The surface we are looking at is a mostly helical stretch of a GNAT family N-acetyltransferase from Fulvivirga, where hydrophobic side chains lie among charged and polar ones, with a strand and loops alongside. A 69-residue minibinder covers it with its second and third helices.

Here is the target: MSTPVIESERISLMSTTEPDLDFVTVLESHPDNRHYIMTYTREQHLGVIADSNEQHLIIIDKGTNEKAGFVILGGLNNPHHSLELRRIIVDKKGKGLGTETLQLIKKYCFEILQMHRLWLDVVEDNQKAIYIYASAGFKSEGLLREAAIFDREYKSLKLMSILKNEYLAE

And here is the starting binder: NEKFIRIYELIIIVIFQPLSREQKEELLYEIYRLLLQVGNDPNLSREERERLRDLVAIYVALSDIVEEQ

Predicted complex (target, then binder):
């Protein structure tokens, strides 16, 4: 029986295992997800699971005991204590779980991992995600102009972050 | 697995029936929900996992086609 990496009343973040990747790849396939992220192949997900500088986590809804999403963190060994929230995808059925997962990730990042900074990039066109991150306390740092290709178009990436002292002041 | 049978049925309907874009999107969402349920099943055989992966690829292709209508 696995132990959660961290949990709240409603959700647990569990280390991802290979069988979980069937759920992960289905979740990524929804157009609201696949058009705003660079989806990974199964082998790329396995690479993340195996890499000590990265962390692949399954979100479990404790009420249903079912998988509800996943998270990828990068920079666990970053010497500047700057952690990347590389991916967060939550099943739409789980109302409010995205917000609760973000709060749990902030707690994990700043209280357990003792990081200084938690950052992400997000496709500029993804206004819903930007609103959610801003509501969770992330601040805009700038724009990486046409830094990624999604759907054969060059897209700009908005950089957002939250600092430890900002998290603690909440 | 009865979910696979339903997924195949819905794929055939989306491809061959004269549906509006909105109707196709509703069926694609039902396909997606069924795929998620299968992916959440802890007891899938190796063959079922392979079939799921193939169906996800078909779902993505079909979803892209409908989006371009």
């Amino acid at each position: 029986m696995s132990t959660p990496v961290i949990e709240s009343e409603r959700i647990s973040l569990m280390s991802t295992t290979e069988p979980d990747l069937d759920f992960v790849t289905v979740l990524e396939s929804h157009p609201d997800n696949r058009h705003y992220i660079m989806t990974y192949t199964r082998e790329q997900h396995l690479g993340v699971i195996a890499d000590s500088n990265e962390q692949h986590l399954i979100i479990i809804d404790k009420g249903t005991n079912e998988k509800a999403g996943f998270v990828i963190l990068g920079g666990l060994n970053n010497p500047h204590h700057s952690l990347e929230l590389r991916r967060i995808i939550v099943d739409k059925k789980g109302k409010g779980l995205g917000t609760e997962t973000l709060q749990l990730i902030k707690k994990y990042c700043f209280e357990i991992l003792q990081m200084h900074r938690l950052w992400l990039d997000v496709v500029e066109d993804n206004q819903k995600a930007i609103y959610i991150y801003a509501s969770a306390g992330f601040k805009s740092e700038g724009l990486l102009r046409e830094a990624a290709i999604f759907d054969r178009e060059y897209k700009s990436l908005k950089l957002m972050s939250i600092l430890k002292n900002e998290y603690l002041a909440e | 697995n009865e979910k696979f049978i339903r997924i195949y049925e819905l794929i055939i309907i989306v491809i061959f029936q004269p549906l509006s874009r909105e109707q196709k999107e509703e069926l694609l969402y039902e396909i997606y929900r069924l795929l998620l349920q299968v992916g959440n099943d802890p007891n899938l055989s190796r063959e079922e996992r392979e079939r799921l992966r193939d169906l996800v690829a078909i779902y993505v292709a079909l979803s892209d086609i409908v989006e371009e209508q």

Every structure and outcome we discuss is predicted by a model rather than measured, so real binding may differ. In each round, a script mutates the best design so far, which we call the parent.

## Round 1: V60N

We begin in helix 3, where binder V60 rests against target S29 and R34. V60N is strongly disfavored by the calculation. The asparagine hydrogen-bonds to those same residues, but this probably fails to repay the cost of taking an amide out of water and giving up nonpolar packing.

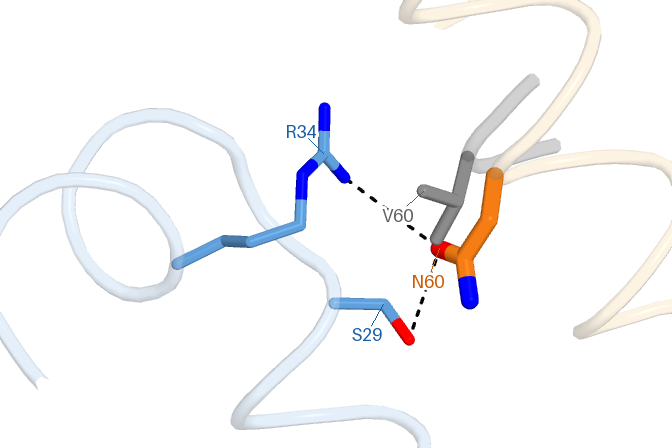
V60N beside target S29 and R34, with the old side chain gray, the new one orange and target residues blue. In every panel, a dashed line is a polar contact in that particular model; the text counts only contacts that most of the models share.

## Round 2: R33K, L35Y, N40F, L52K

Binder R33 forms a salt bridge with target D91, L35 touches target V26, N40 meets target F23 and K67, and L52 lies against target D22 and V26. Mutated together, they give a design that ranks far worse. The model cannot place it reliably, so we have no contacts to explain why.

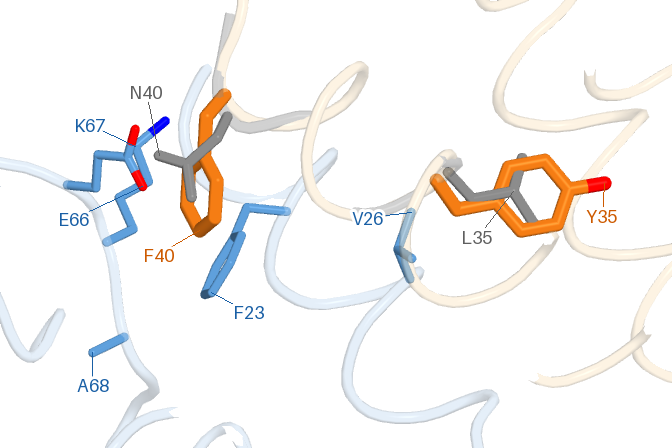
N40F and L35Y, laid onto the parent's pose, near target F23, V26 and K67.

## Round 3: L35M

Now binder L35, on helix 2 against target V26, changes alone. L35M is predicted to be advantageous and joins the parent. Methionine keeps that contact, while the backbone of binder G39 gains a hydrogen bond to target K67, binder N40 reaches target E66, and binder L52 leaves target D22. A flexible, unbranched side chain may let the helix settle more comfortably.

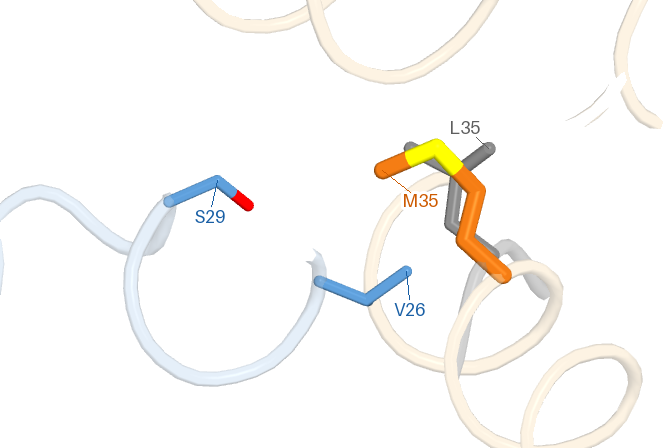
L35M beside target V26 and S29.

## Round 4: Y29L, N40S, L52F, R53K

In helix 2, Y29 touches target H30, and N40 meets target F23, E66 and K67. In helix 3, L52 covers target V26, and R53 pairs with target D22. The combination is computed to be highly unfavorable. Although F52 contacts target D22 and V26, L29 and S40 only graze their partners, and K53 loses the salt bridge. The losses plausibly add up, but we cannot apportion the blame.

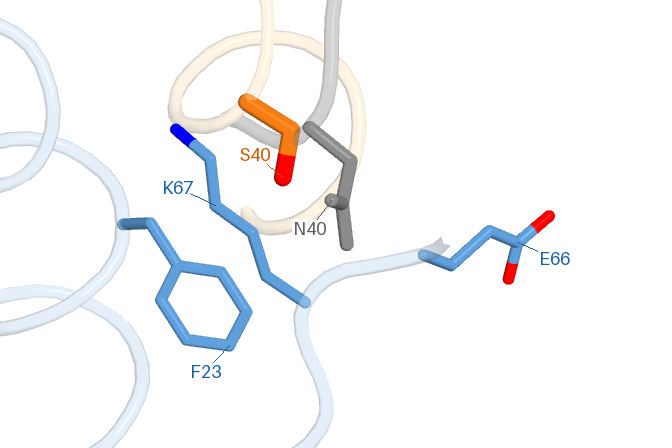
N40S beside target F23, E66 and K67.

## Round 5: M35F

We return to binder M35, against target V26. With phenylalanine here the design ranks worse, so methionine stays. The ring still touches V26, but binder V56 no longer does, suggesting that a rigid, bulky group interferes with its neighbor's packing.

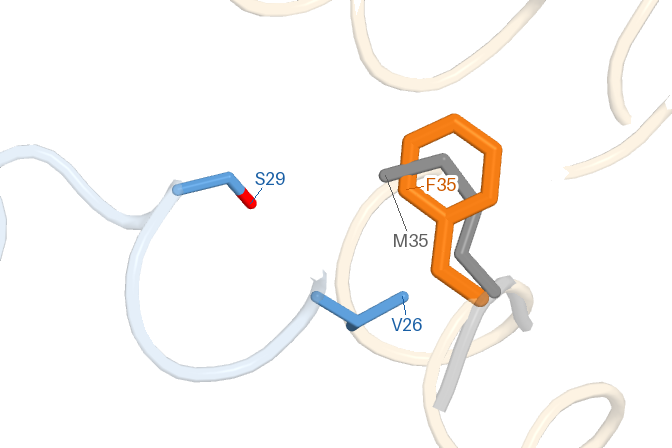
M35F beside target V26 and S29.

## Round 6: Y59N

Binder Y59 leans from helix 3 onto target S29. The calculation disfavors Y59N. Asparagine makes no lasting contact with the target, presumably because it is too short to span the gap that the ring fills.

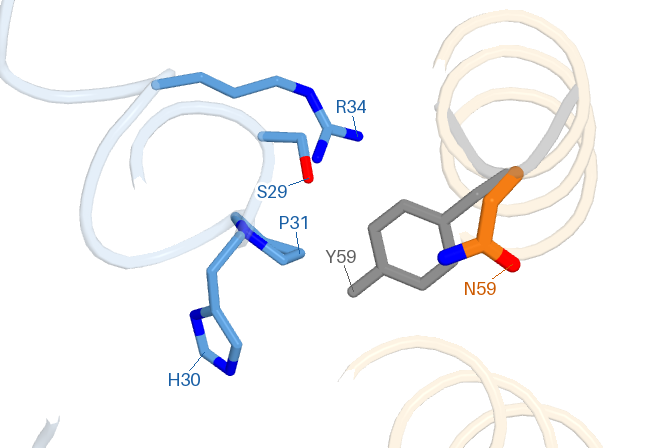
Y59N near target S29, H30, P31 and R34.

## Round 7: L52Q

Binder L52 is part of the nonpolar cover over target V26. Swapping it for glutamine is predicted to be damaging. The new side chain only brushes target D22 and V26, and a polar amide is probably a poor partner for valine's methyl groups.

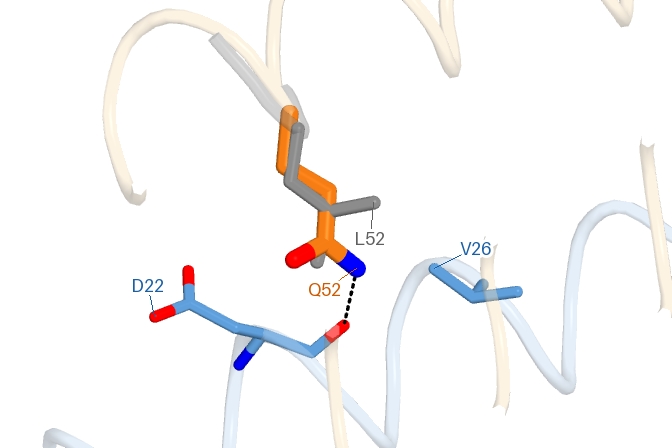
L52Q beside target D22 and V26.

## Round 8: R49Q, V56A, V60Q, E67L

These mutations run along helix 3. Binder R49 makes salt bridges to target E18 and D22, V56 touches target V26, V60 meets target S29 and R34, and E67 bonds with target R34 and H35. The variant ranks worse. The salt bridges from positions 49 and 67 vanish, leaving Q49 against target D22 and L67 against target P31. Lost charge pairing may outweigh the new contacts, though no mutation is isolated here.

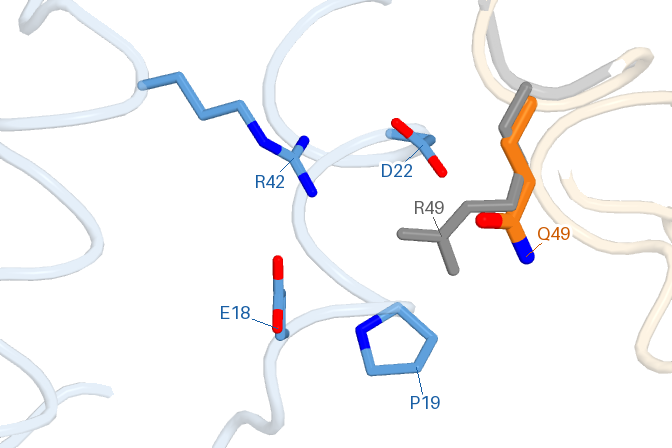
R49Q among target E18, P19, D22 and R42.

## Round 9: P18G, Y32F, N40S, V56I

Binder P18 sits in a loop, without a regular target partner. Y32 covers target V26, L27 and H30, N40 meets target F23, E66 and K67, and V56 touches target V26. This set is favored by the calculation, and all of it carries forward.

F32 keeps the ring's contacts, and I56 extends to target T25. S40 makes only glancing contact, while binder G39 trades its hydrogen bond to target K67 for one to the backbone of target F23. Fuller hydrophobic packing could explain the gain, but the credit belongs to the group.

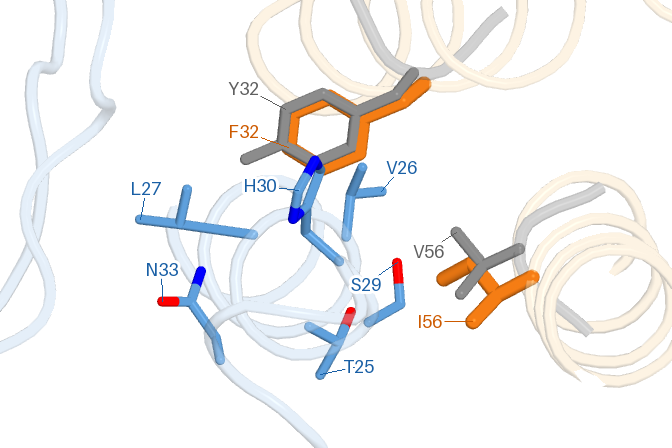
Y32F and V56I near target T25, V26, L27 and H30.

## Round 10: G39V, R53K, V60A, E67I

Binder G39 has that backbone bond to target F23, R53 now rests on target R42, V60 meets target S29 and R34, and E67 engages target R34 and H35. The prediction for these mutations is severely damaging. V39 touches target D22 and F23 without the backbone bond, I67 gives up its polar partners for target P31, and binder L36 loses target L27. Crowding where glycine allows a close approach may contribute, as may the missing salt bridge.

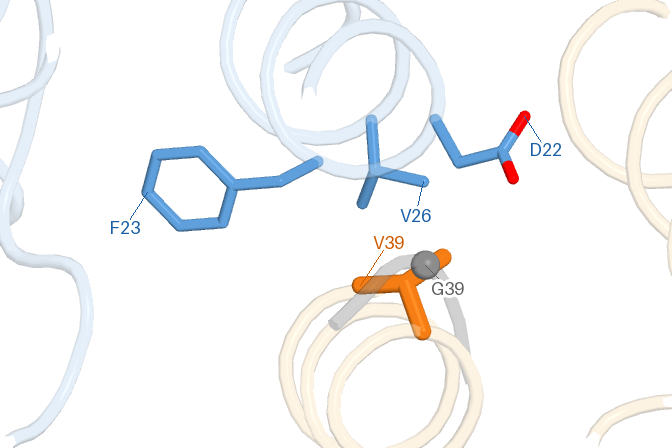
G39V beside target D22, F23 and V26.

## Round 11: L36I, L52M, R53L, I56F

Binder L36 spans target F23, V26 and L27. L52 and I56 also meet target V26, and R53 lies against target R42. This variant ranks far below the parent. No trustworthy arrangement of the complex emerges, so we can only guess that reshaping so much of the packing spoils the fit, even with hydrophobic replacements.

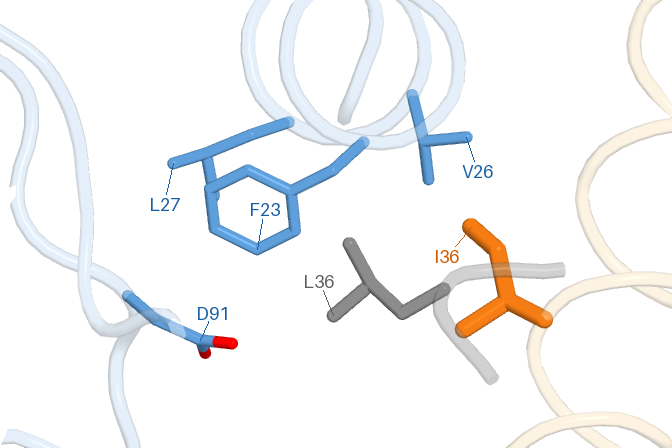
L36I near target F23, V26, L27 and D91.

## Round 12: R46K

Binder R46, in helix 3, has no consistent contact with the target. R46K is predicted to be tolerated, ranking about level with the parent, which we keep. Lysine finds no partner either and preserves the charge, which probably explains the indifference.

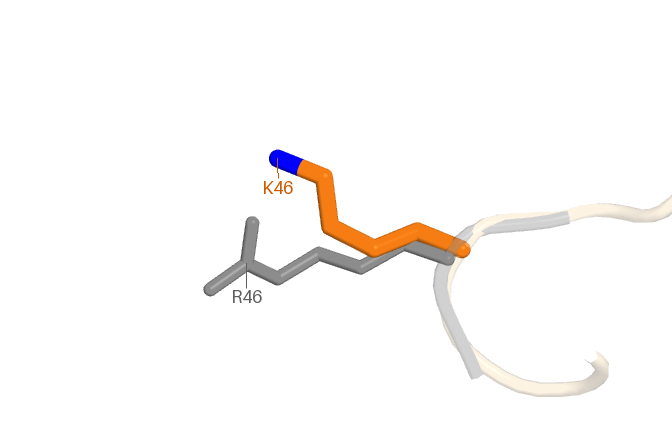
R46K, with no target residue close enough to be drawn.

## Round 13: V60Y

Binder V60, against target S29 and R34, now becomes tyrosine. The result is computed to be unfavorable. The ring touches the same residues, so the contacts alone offer no explanation. Taken with V60N, it suggests a preference for something compact and nonpolar.

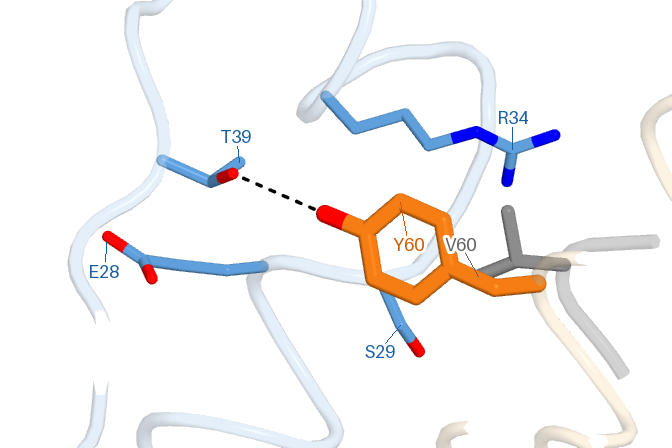
V60Y near target E28, S29, R34 and T39.

## Round 14: S40Q, R53E, D54A, E68R

Binder S40 skims target F23 and K67, and R53 sits against the like-charged target R42. Binder D54 and E68, in helix 3, have no stable target contacts. The design ranks better and becomes the parent, with all these mutations.

Q40 nestles against target F23, E66 and K67 and hydrogen-bonds with K67, while E53 only lightly touches target R42. Binder L44 also reaches target D22. Glutamine's reach and relief of charge repulsion are both plausible reasons, and this round cannot separate them.

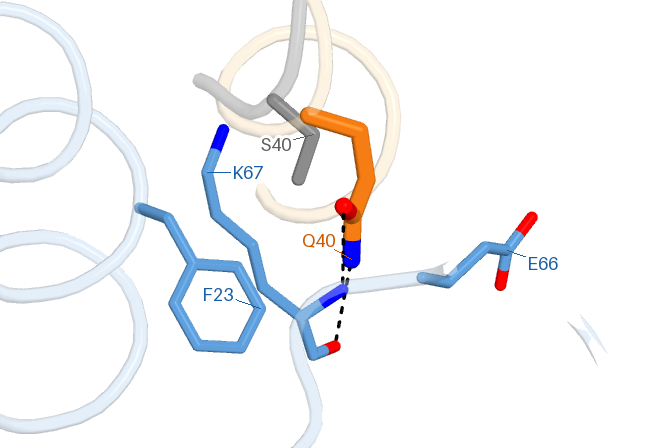
S40Q beside target F23, E66 and K67.

## Round 15: I7T

Binder I7 lies in helix 1, away from the target. I7T is disfavored by the calculation. Threonine does not reach the target either, yet binder Q40 loses a backbone hydrogen bond to target K67, and binder V60 slips off target S29. The effect is presumably indirect, perhaps through the packing of the binder's own helices.

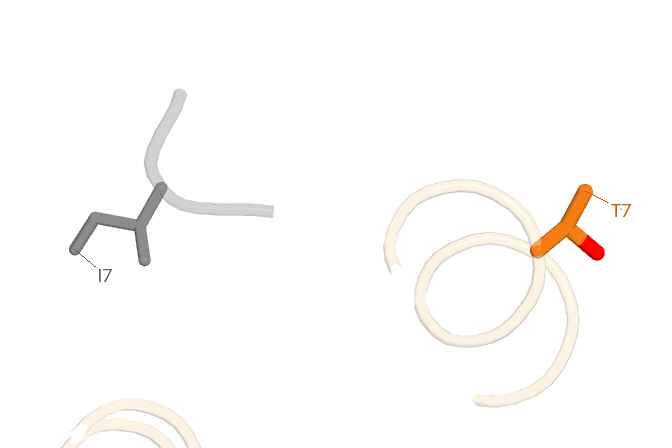
I7T, with the parent laid onto the new pose and no target residue close enough to be drawn.

## Round 16: R33K, E53S, Y59F, E67Q

Binder R33 pairs with target D91, E53 grazes target R42, Y59 touches target S29, and E67 engages target R34 and H35. Together the mutations rank worse. F59 spreads onto target H30 and P31, but K33 and S53 lose touch with the target, and Q67 rests on target P31 instead. The loss of salt bridges to target D91 and R34 is a likely cost.

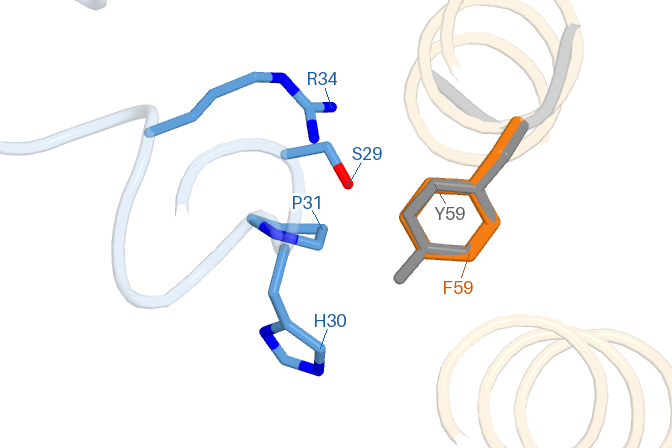
Y59F near target S29, H30, P31 and R34.

## What this target wants

The best design comes from round 14 and ranks far better than the start. It carries P18G, Y32F, L35M, N40Q, R53E, D54A, V56I and E68R, and its interface is predicted with confidence.

Here is its sequence: NEKFIRIYELIIIVIFQGLSREQKEELLYEIFRLMLQVGQDPNLSREERERLEALIAIYVALSDIVERQ

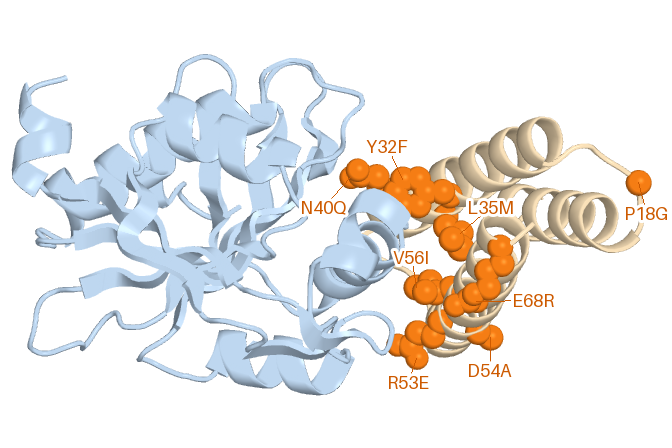
The final complex, with the target pale blue, the binder pale orange and side chains that differ from the start as orange spheres.

The predictions favor a hydrophobic cluster around target V26, built from binder F32, M35, L36, L52 and I56. Flexible methionine does best among the residues tried at 35. Nearby, the favored design has glycine at 39 and glutamine at 40, both hydrogen-bonded to target K67. Over target S29, the predictions prefer a ring at binder position 59 and a compact valine at 60.

Around this core, the best-ranked design matches charges: binder R33 with target D91, binder R49 with target D22, and binder D64 and E67 with target R34, supported by a hydrogen bond from binder S63. The evidence for these pairs is less direct, because R33, R49 and E67 change only in groups, and S63 and D64 are never varied.

Finally, the calculations argue against polar amides at binder positions 52, 59 and 60, and against aromatic rings at 35 and 60. They also disfavor threonine in place of binder I7, a reminder that a residue can matter without touching the target.